Interviewer: The target is a bacterial protein listed as "conserved protein", with this sequence: MGCMSETTVTKNDQQSRYEAYIGGELAGFAEFRREGDVIVMPHTETFEAFSGKGVGSALARFALDDIACQNLSVRPDCTFIKGWLDKHPDHPVNVI

The starting antibody Fv, numbered sequentially along each chain, is: VH: EVQLVQSGAEVKKPGESLKISCKGSGYDFAKKWVGWVRQMPGKGLEWMGIIYSEMNAIRYSPSFQGQVTISADKSISTAYLQWSSLKASDTAMYYCARQVIDEGRLRFFDYWGQGTLVTVSS VL: QSVLTQPPSVSGAPGQRVTISCTGSSSIFEGKGGIHWYQQLPGTAPKLLIYGNDKRASGVPDRFSGSKSGTSASLAITGLQSEDEADYYCQSLDSRTARNVFGGGTKLTVL

This is the structural model for those sequences.
């Protein structure tokens, strides 16, 4: 049982990205920029040291929930986010 | 056995407030969109707005933005449509409907409430 | 004016085939939301007939069918029956604005 059993995702407005942490260490991030009522998500990165721990899915779920909560749309230029949306067709966010 | 049951008909005067309800059953209410649709006498269907209560995500048609308030109480599986000051032109049938997002991100209204008739007259 | 345009009325005799058109902008027809059709019998709530351009809802007879091509969609009803007399609406999502849109409706009369 380690301190690395749980992934925590936060929004970093100063760096315009969602950040995933495991055990206090940055495990990955998903960039965003706002264009009116659309959140563009151009790039998602997960670090190899945390491979296989579901970091990308945690980033996608948190980010897309946050965007839907704000009544905004997403343009998933990043293939990981687009792929996640394809696998979760019932997610409420509007996709451009 | 999905059902949407709406509150009863209302007869009101201009300037009065009103809150009508739509209670869903037979499914996970908070995880489906609920839309409100107006049908004025002899007219077609007009989408007013929609809510996803798990996230309190709300969208309005431009024609209804600022004219009505859409809300929900997910603990009792109920969506609401309310006016702070009714006008005679609000006389209409009001439907709630469940919206699903299906394979390929299709978005359609698969179950409808029975309607709530609102009559606003001096 | 409705963003989805339908003829105000269509008619046909029992046993015949009728079609109801629904036309709109490319932002609606090229989007992911699909074109869906509803039947509203007199004095009743609308009921889903067709979703995703061409898929029938549960319990809908196979004489109802849908299609889409370009910026136009069609609802076809074959073997027309008196109980088909109703108002028919198309609906979609304008993906650019995330707004649901209904067509103006078509009254079907069975002669």
């Amino acid at each position: 049982m380690g301190c690395m059993s749980e992934t925590t995702v936060t929004k970093n407005d100063q760096q315009s990205r969602y950040e995933a942490y495991i055990g206090g260490e940055l495990a990955g991030f998903a960039e965003f920029r706002r264009e009116g009522d659309v959140i563009v998500m151009p790039h998602t990165e997960t670090f190899e040291a945390f491979s296989g721990k579901g970091v990308g899915s945690a980033l996608a779920r948190f980010a897309l929930d946050d965007i839907a909560c704000q009544n905004l749309s997403v343009r998933p230029d990043c293939t990981f986010i687009k792929g996640w949306l394809d696998k979760h067709p019932d997610h409420p966010v509007n996709v451009i | 056995e999905v059902q949407l049951v709406q509150s009863g008909a209302e007869v009101k005067k201009p300037g009065e407030s009103l809150k009508i309800s739509c209670k869903g059953s037979g499914y996970d209410f908070a995880k489906k969109w609920v839309g409100w649709v107006r049908q004025m006498p002899g007219k077609g269907l007009e989408w007013m707005g929609i809510i996803y209560s798990e996230m309190n995500a709300i969208r309005y048609s431009p024609s209804f933005q600022g004219q009505v308030t859409i809300s929900a109480d997910k603990s009792i599986s109920t969506a609401y449509l309310q006016w702070s000051s009714l006008k005679a032109s609000d006389t209409a049938m009001y439907y709630c409907a469940r919206q699903v997002i299906d394979e390929g991100r299709l978005r359609f209204f698969d179950y409808w409430g029975q309607g709530t008739l609102v009559t606003v007259s001096s | 004016q409705s963003v989805l345009t339908q003829p105000p009325s269509v008619s046909g005799a029992p046993g015949q085939r009728v079609t109801i058109s629904c036309t709109g902008s490319s932002s609606i027809f090229e989007g992911k939301g699909g074109i869906h059709w509803y039947q509203q019998l007199p004095g009743t709530a609308p009921k889903l007939l067709i979703y995703g351009n061409d898929k029938r809802a549960s319990g809908v007879p196979d004489r109802f069918s849908g299609s889409k091509s370009g910026t136009s969609a069609s609802l076809a009803i074959t073997g027309l029956q008196s109980e088909d007399e109703a108002d028919y609406y198309c609906q979609s999502l304008d993906s650019r604005t995330a707004r649901n849109v209904f067509g103006g409706g078509t009254k079907l009369t069975v002669l």

Designer: Every structure and binding outcome here is computed, and none is measured.

Interviewer: Is VH Met55Gln likely to strengthen binding?

Designer: No, it is predicted to weaken it greatly. This CDR-H2 methionine rests against the target's helical Asp65 and Cys69 and its loop residue Pro92. With glutamine, no reliable binding pose emerges. The two are similar in length, so the polar amide may be a poor substitute for the greasy thioether.

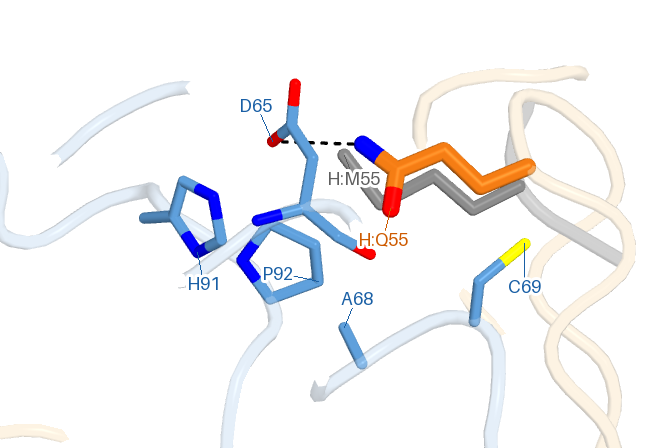
VH Met55Gln near target Asp65, Cys69 and Pro92, with the old side chain gray, the new one orange and target residues blue. These views use one predicted model apiece and draw its polar contacts as dashes; the text follows the consensus of the predictions, so the two can differ.

Interviewer: I'm thinking about VH Ile58Arg. Is it worth it?

Designer: Not for binding; little change is expected, so the parent stays. Either residue at this CDR-H2 position hydrogen-bonds to target Asn71 through its own backbone, which probably explains the tolerance.

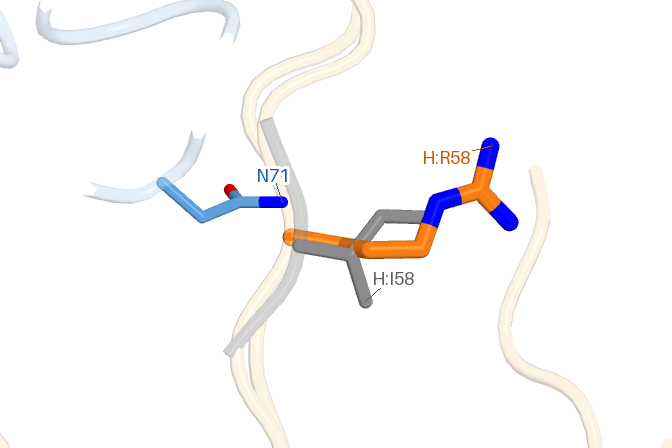
VH Ile58Arg beside target Asn71.

Interviewer: Is complex formation favoured or disfavoured by VL Leu93Ile?

Designer: Disfavoured, in the prediction. The CDR-L3 leucine only grazes target Asn94, yet isoleucine leaves the pose uncertain. Branching nearer the backbone might disturb the loop, but that faint contact doesn't explain the loss.

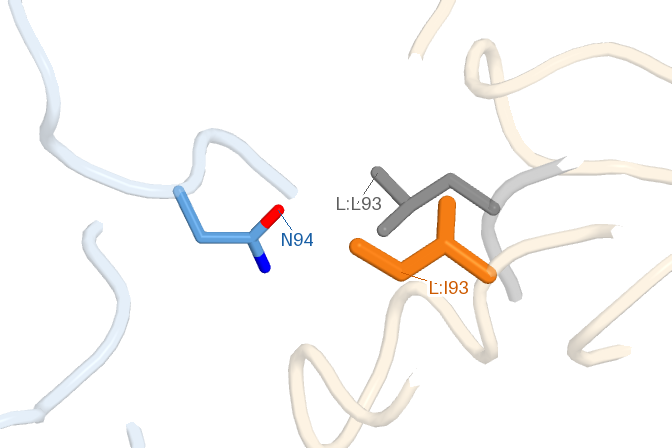
VL Leu93Ile beside target Asn94.

Interviewer: Does the VH Arg105Lys variant lose affinity?

Designer: Yes, predicted affinity falls. From CDR-H3, the arginine hydrogen-bonds to the target backbone at His88, Pro89, His91 and Val93, and leans on Val95. Lysine gives no dependable pose. It keeps the charge, so what matters is probably the flat guanidinium group, which can reach several carbonyls at once.

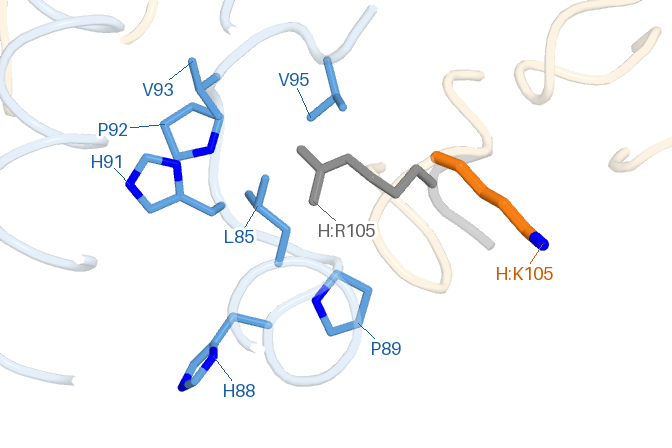
VH Arg105Lys overlaid on the parent's pose, near target His88, Pro89, His91 and Val93.

Interviewer: Evaluate VH Arg105Pro: better binder, worse binder, or equivalent?

Designer: A worse binder, as modelled, with no settled placement. Proline cannot donate the hydrogen bonds that arginine offers the target loop, and its ring may also constrain CDR-H3.

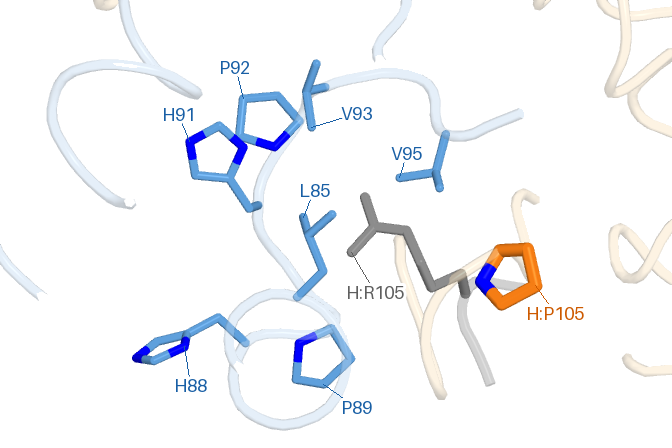
VH Arg105Pro overlaid on the parent's pose, near target His88, Pro89, His91 and Val93.

Interviewer: Does VH Met55Glu do anything to binding at all?

Designer: Yes, it weakens predicted binding sharply, and the pose is unresolved. Glutamate would put a charge where methionine meets target Cys69 and Pro92, and might also repel target Asp65.

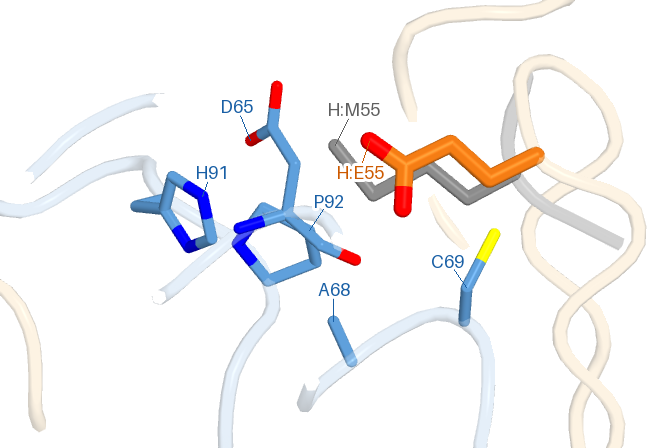
VH Met55Glu overlaid on the parent's pose, near target Asp65, Cys69 and Pro92.

Interviewer: Is VH Trp33Phe likely to strengthen binding?

Designer: Yes, a gain is predicted, and this variant becomes the parent. Both rings sit against target Pro92 from CDR-H1. Elsewhere, VH Arg107 gains a hydrogen bond to that proline's backbone, while VH Arg59 loses its packing against target Asn71. The smaller ring may let neighbouring loops settle better while preserving the aromatic contact.

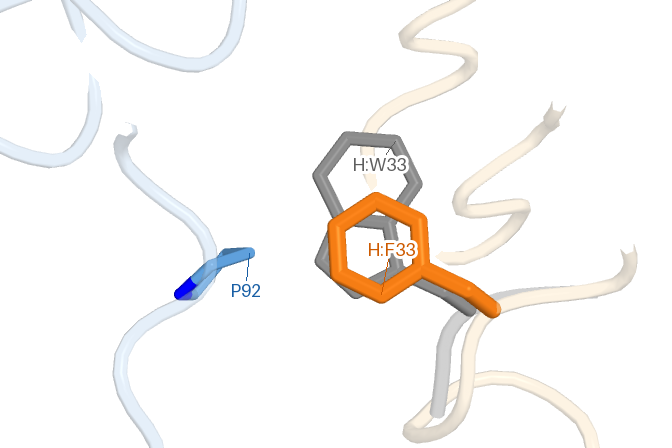
VH Trp33Phe beside target Pro92.

Interviewer: Would VH Met55Asn be worth making?

Designer: Probably not; binding is predicted to fall steeply, with no trustworthy pose. Asparagine is short and polar, so it probably cannot replace methionine's packing across target Asp65, Cys69 and Pro92.

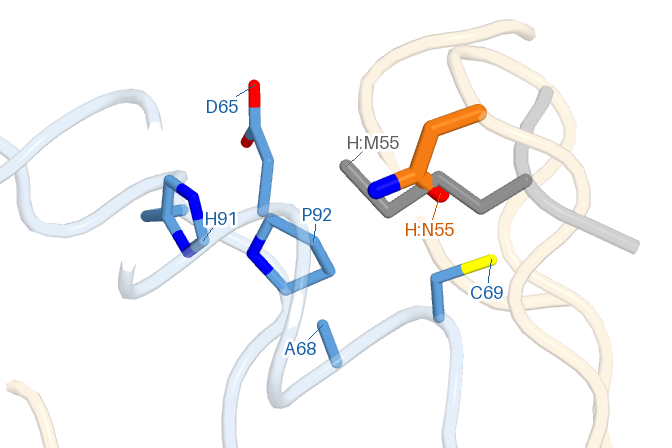
VH Met55Asn near target Asp65, Cys69 and Pro92.

Interviewer: Does VL Leu93Tyr favour or disfavour complex formation?

Designer: It favours it, by the prediction, and joins VH Phe33 in the parent. Where leucine hardly reaches target Asn94, tyrosine lies against it and forms a hydrogen bond. Its reach and polar tip, which leucine and isoleucine both lack, seem to suit that residue.

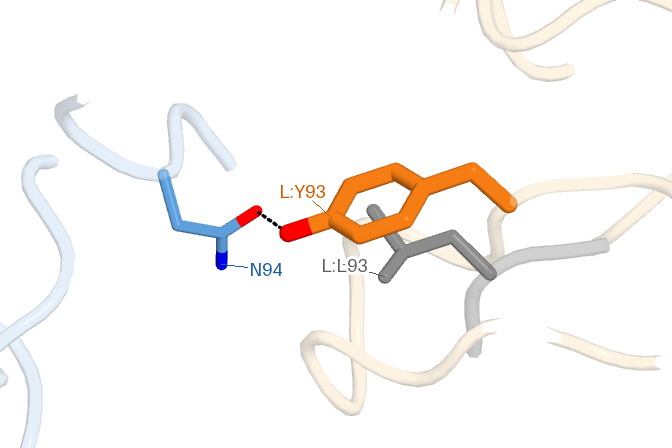
VL Leu93Tyr beside target Asn94.

Interviewer: Does the VH Ile101Phe variant lose affinity?

Designer: Yes, a large loss is computed. In the parent, this CDR-H3 isoleucine nestles against target Pro89, Asp90 and Pro92. Phenylalanine yields no convincing pose. Both are hydrophobic, so the ring is probably too bulky or the wrong shape for this spot.

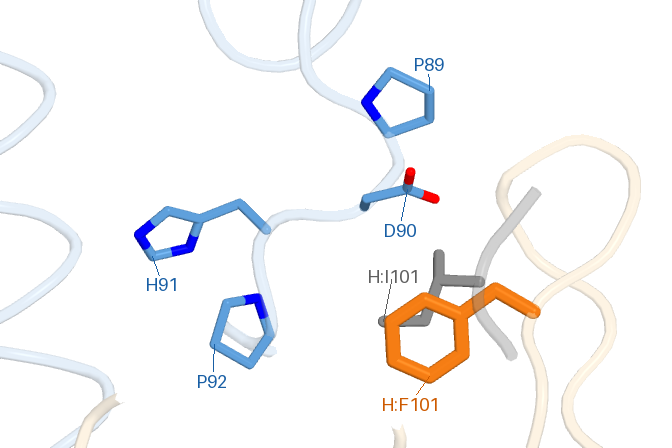
VH Ile101Phe near target Pro89, Asp90 and Pro92.

Interviewer: How does VH Met55Tyr rate: better, worse, or equivalent?

Designer: Better in predicted binding, and it is carried into the parent. Tyrosine keeps the packing against target Cys69 and Pro92, adds Ala68, and hydrogen-bonds to Asp65 where methionine simply touches it. Given the glutamine, glutamate and asparagine results, a polar group seems useful here only when it comes with a broad nonpolar surface.

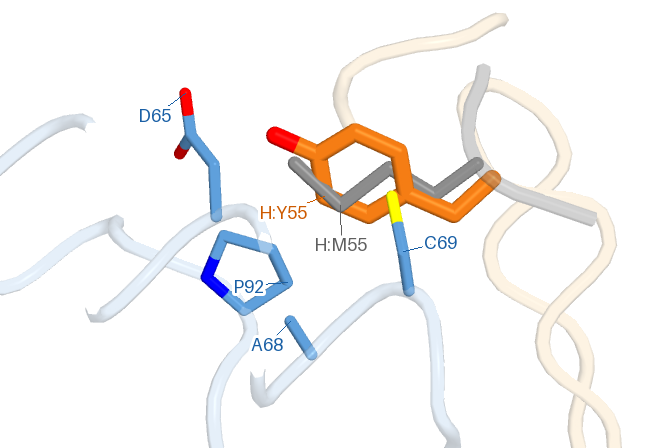
VH Met55Tyr near target Asp65, Ala68, Cys69 and Pro92.

Interviewer: Is VH Phe33Ile likely to strengthen binding?

Designer: No, it is expected to weaken it severely. Phenylalanine's packing against target Pro92 dwindles to a glancing touch, and a gained contact between VH Ile101 and target Asp90 doesn't compensate. Aromatic faces pair well with proline rings, which may be why both phenylalanine and tryptophan hold this contact.

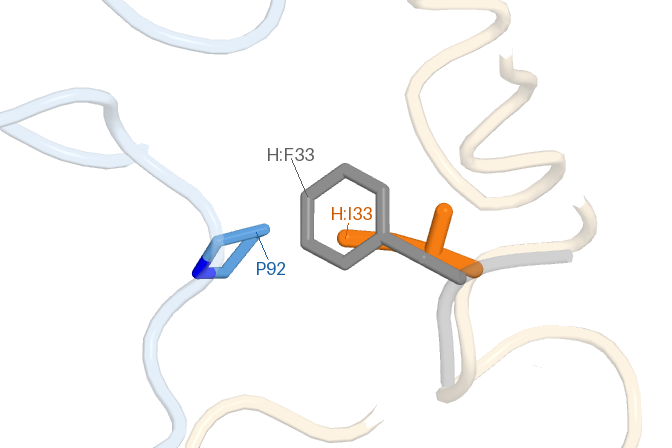
VH Phe33Ile beside target Pro92.

Interviewer: What about VH Arg107Asn? Is it worth it?

Designer: Probably not; a steep drop in binding is predicted, and the pose becomes doubtful. In the current parent, this CDR-H3 arginine only brushes target Pro92 and Asn94, so its contacts don't account for the size of the effect.

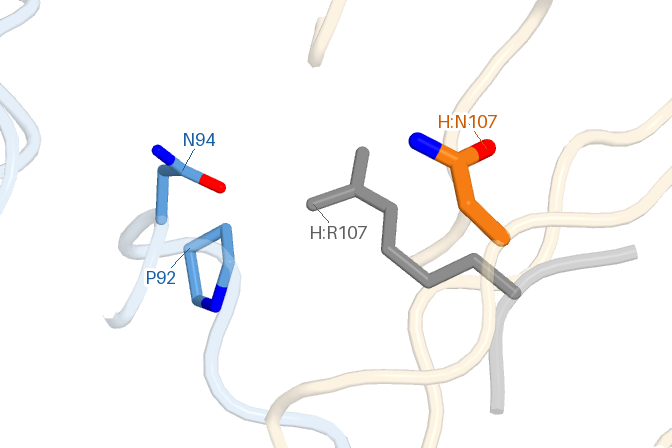
VH Arg107Asn overlaid on the parent's pose, near target Pro92 and Asn94.

Interviewer: Is complex formation favoured or disfavoured by VH Arg59Leu?

Designer: Strongly disfavoured, as modelled. In this parent, the CDR-H2 arginine both lies against target Asn71 and hydrogen-bonds to its backbone. Leucine makes no consistent target contact, presumably because its side chain is shorter and has no donor.

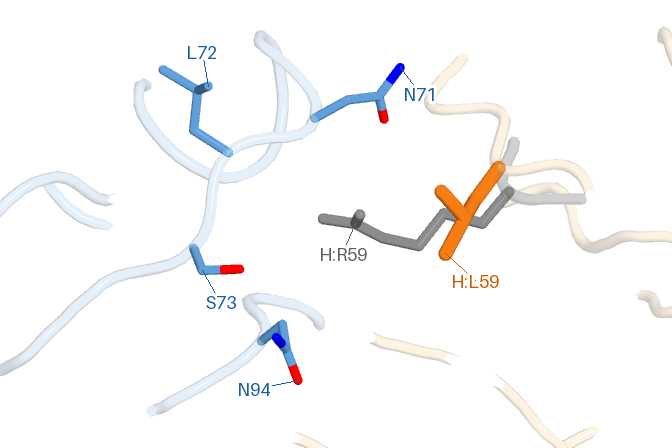
VH Arg59Leu near target Asn71, Leu72, Ser73 and Asn94.

Interviewer: Does the VL Ser95Leu variant lose affinity?

Designer: Yes, predicted affinity falls a long way. The backbone hydrogen bond from this CDR-L3 position to target Asn94 survives. However, VH Arg105 loses its packing against target Val95, while VH Gly104 gains a backbone-to-backbone hydrogen bond with target Pro89. The added bulk may shift how the antibody sits.

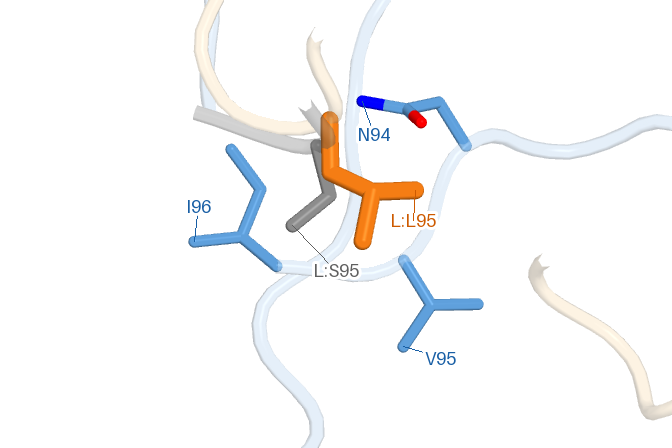
VL Ser95Leu near target Asn94, Val95 and Ile96.

Interviewer: Evaluate VH Arg107Gln: better, worse, or equivalent?

Designer: A far worse binder, by the prediction. Arginine's light touch on target Pro92 and Asn94 gives way to an uncertain pose. Both neutral amides fare badly, so arginine's charge or length may support the loop, though the contacts don't establish that.

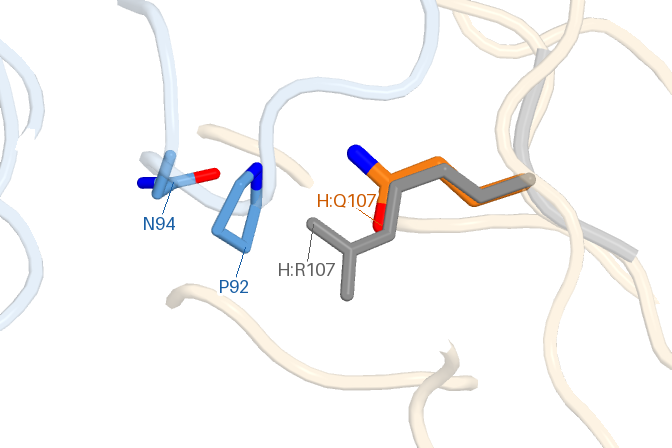
VH Arg107Gln overlaid on the parent's pose, near target Pro92 and Asn94.

Interviewer: Does VL Arg96Leu do anything to binding at all?

Designer: Not really; it is predicted to be about neutral, and the parent keeps arginine. Either side chain at this CDR-L3 position just skims target Ile96, suggesting that it contributes little.

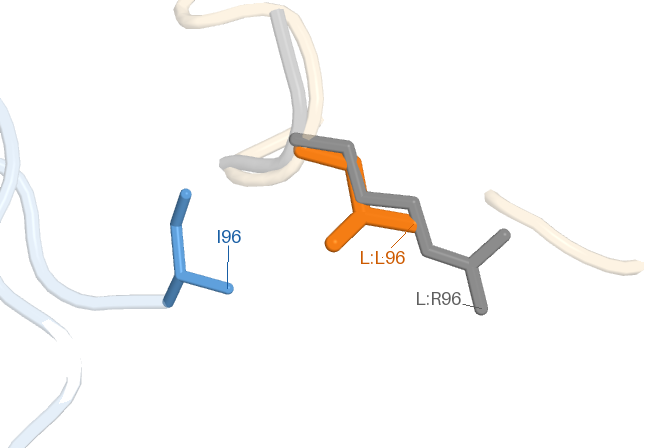
VL Arg96Leu beside target Ile96.

Interviewer: Which design ranks best overall?

Designer: The one combining VH Trp33Phe, VH Met55Tyr and VL Leu93Tyr. Its predicted binding is far better than the start's, and its interface is modelled with confidence. Its sequence is: VH: EVQLVQSGAEVKKPGESLKISCKGSGYDFAKKFVGWVRQMPGKGLEWMGIIYSEYNAIRYSPSFQGQVTISADKSISTAYLQWSSLKASDTAMYYCARQVIDEGRLRFFDYWGQGTLVTVSS VL: QSVLTQPPSVSGAPGQRVTISCTGSSSIFEGKGGIHWYQQLPGTAPKLLIYGNDKRASGVPDRFSGSKSGTSASLAITGLQSEDEADYYCQSYDSRTARNVFGGGTKLTVL

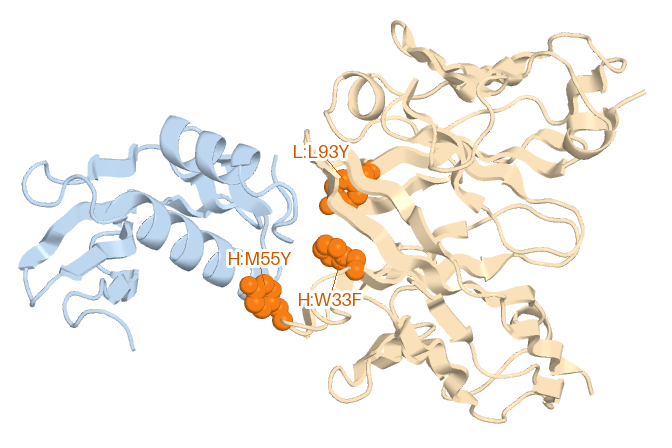
The whole final complex, with the target pale blue, the binder pale orange and the side chains that differ from the start as orange spheres.

Interviewer: What does this target want from a binder?

Designer: The predictions favour nonpolar packing around target Pro92, supplied by VH Phe33, Tyr52, Tyr55 and Ile101. VH position 33 does best with a compact aromatic ring, while VH 101 prefers isoleucine to phenylalanine. Tyrosines that both pack and hydrogen-bond suit VH 55, facing the target helix at Asp65, and VL 93, facing target Asn94.

They also favour arginines that bond to the target's backbone: VH Arg59 at Asn71, and VH Arg105 at Pro89, His91 and Val93. VH Arg107 and the small VL Ser95 are worth keeping, for less clear reasons. VH 58 and VL 96 each tolerate the one substitution tried.

The predictions argue against amides or an acid at VH 55, isoleucine at VH 33 or VL 93, leucine at VL 95, and replacing those VH arginines, even with lysine at position 105.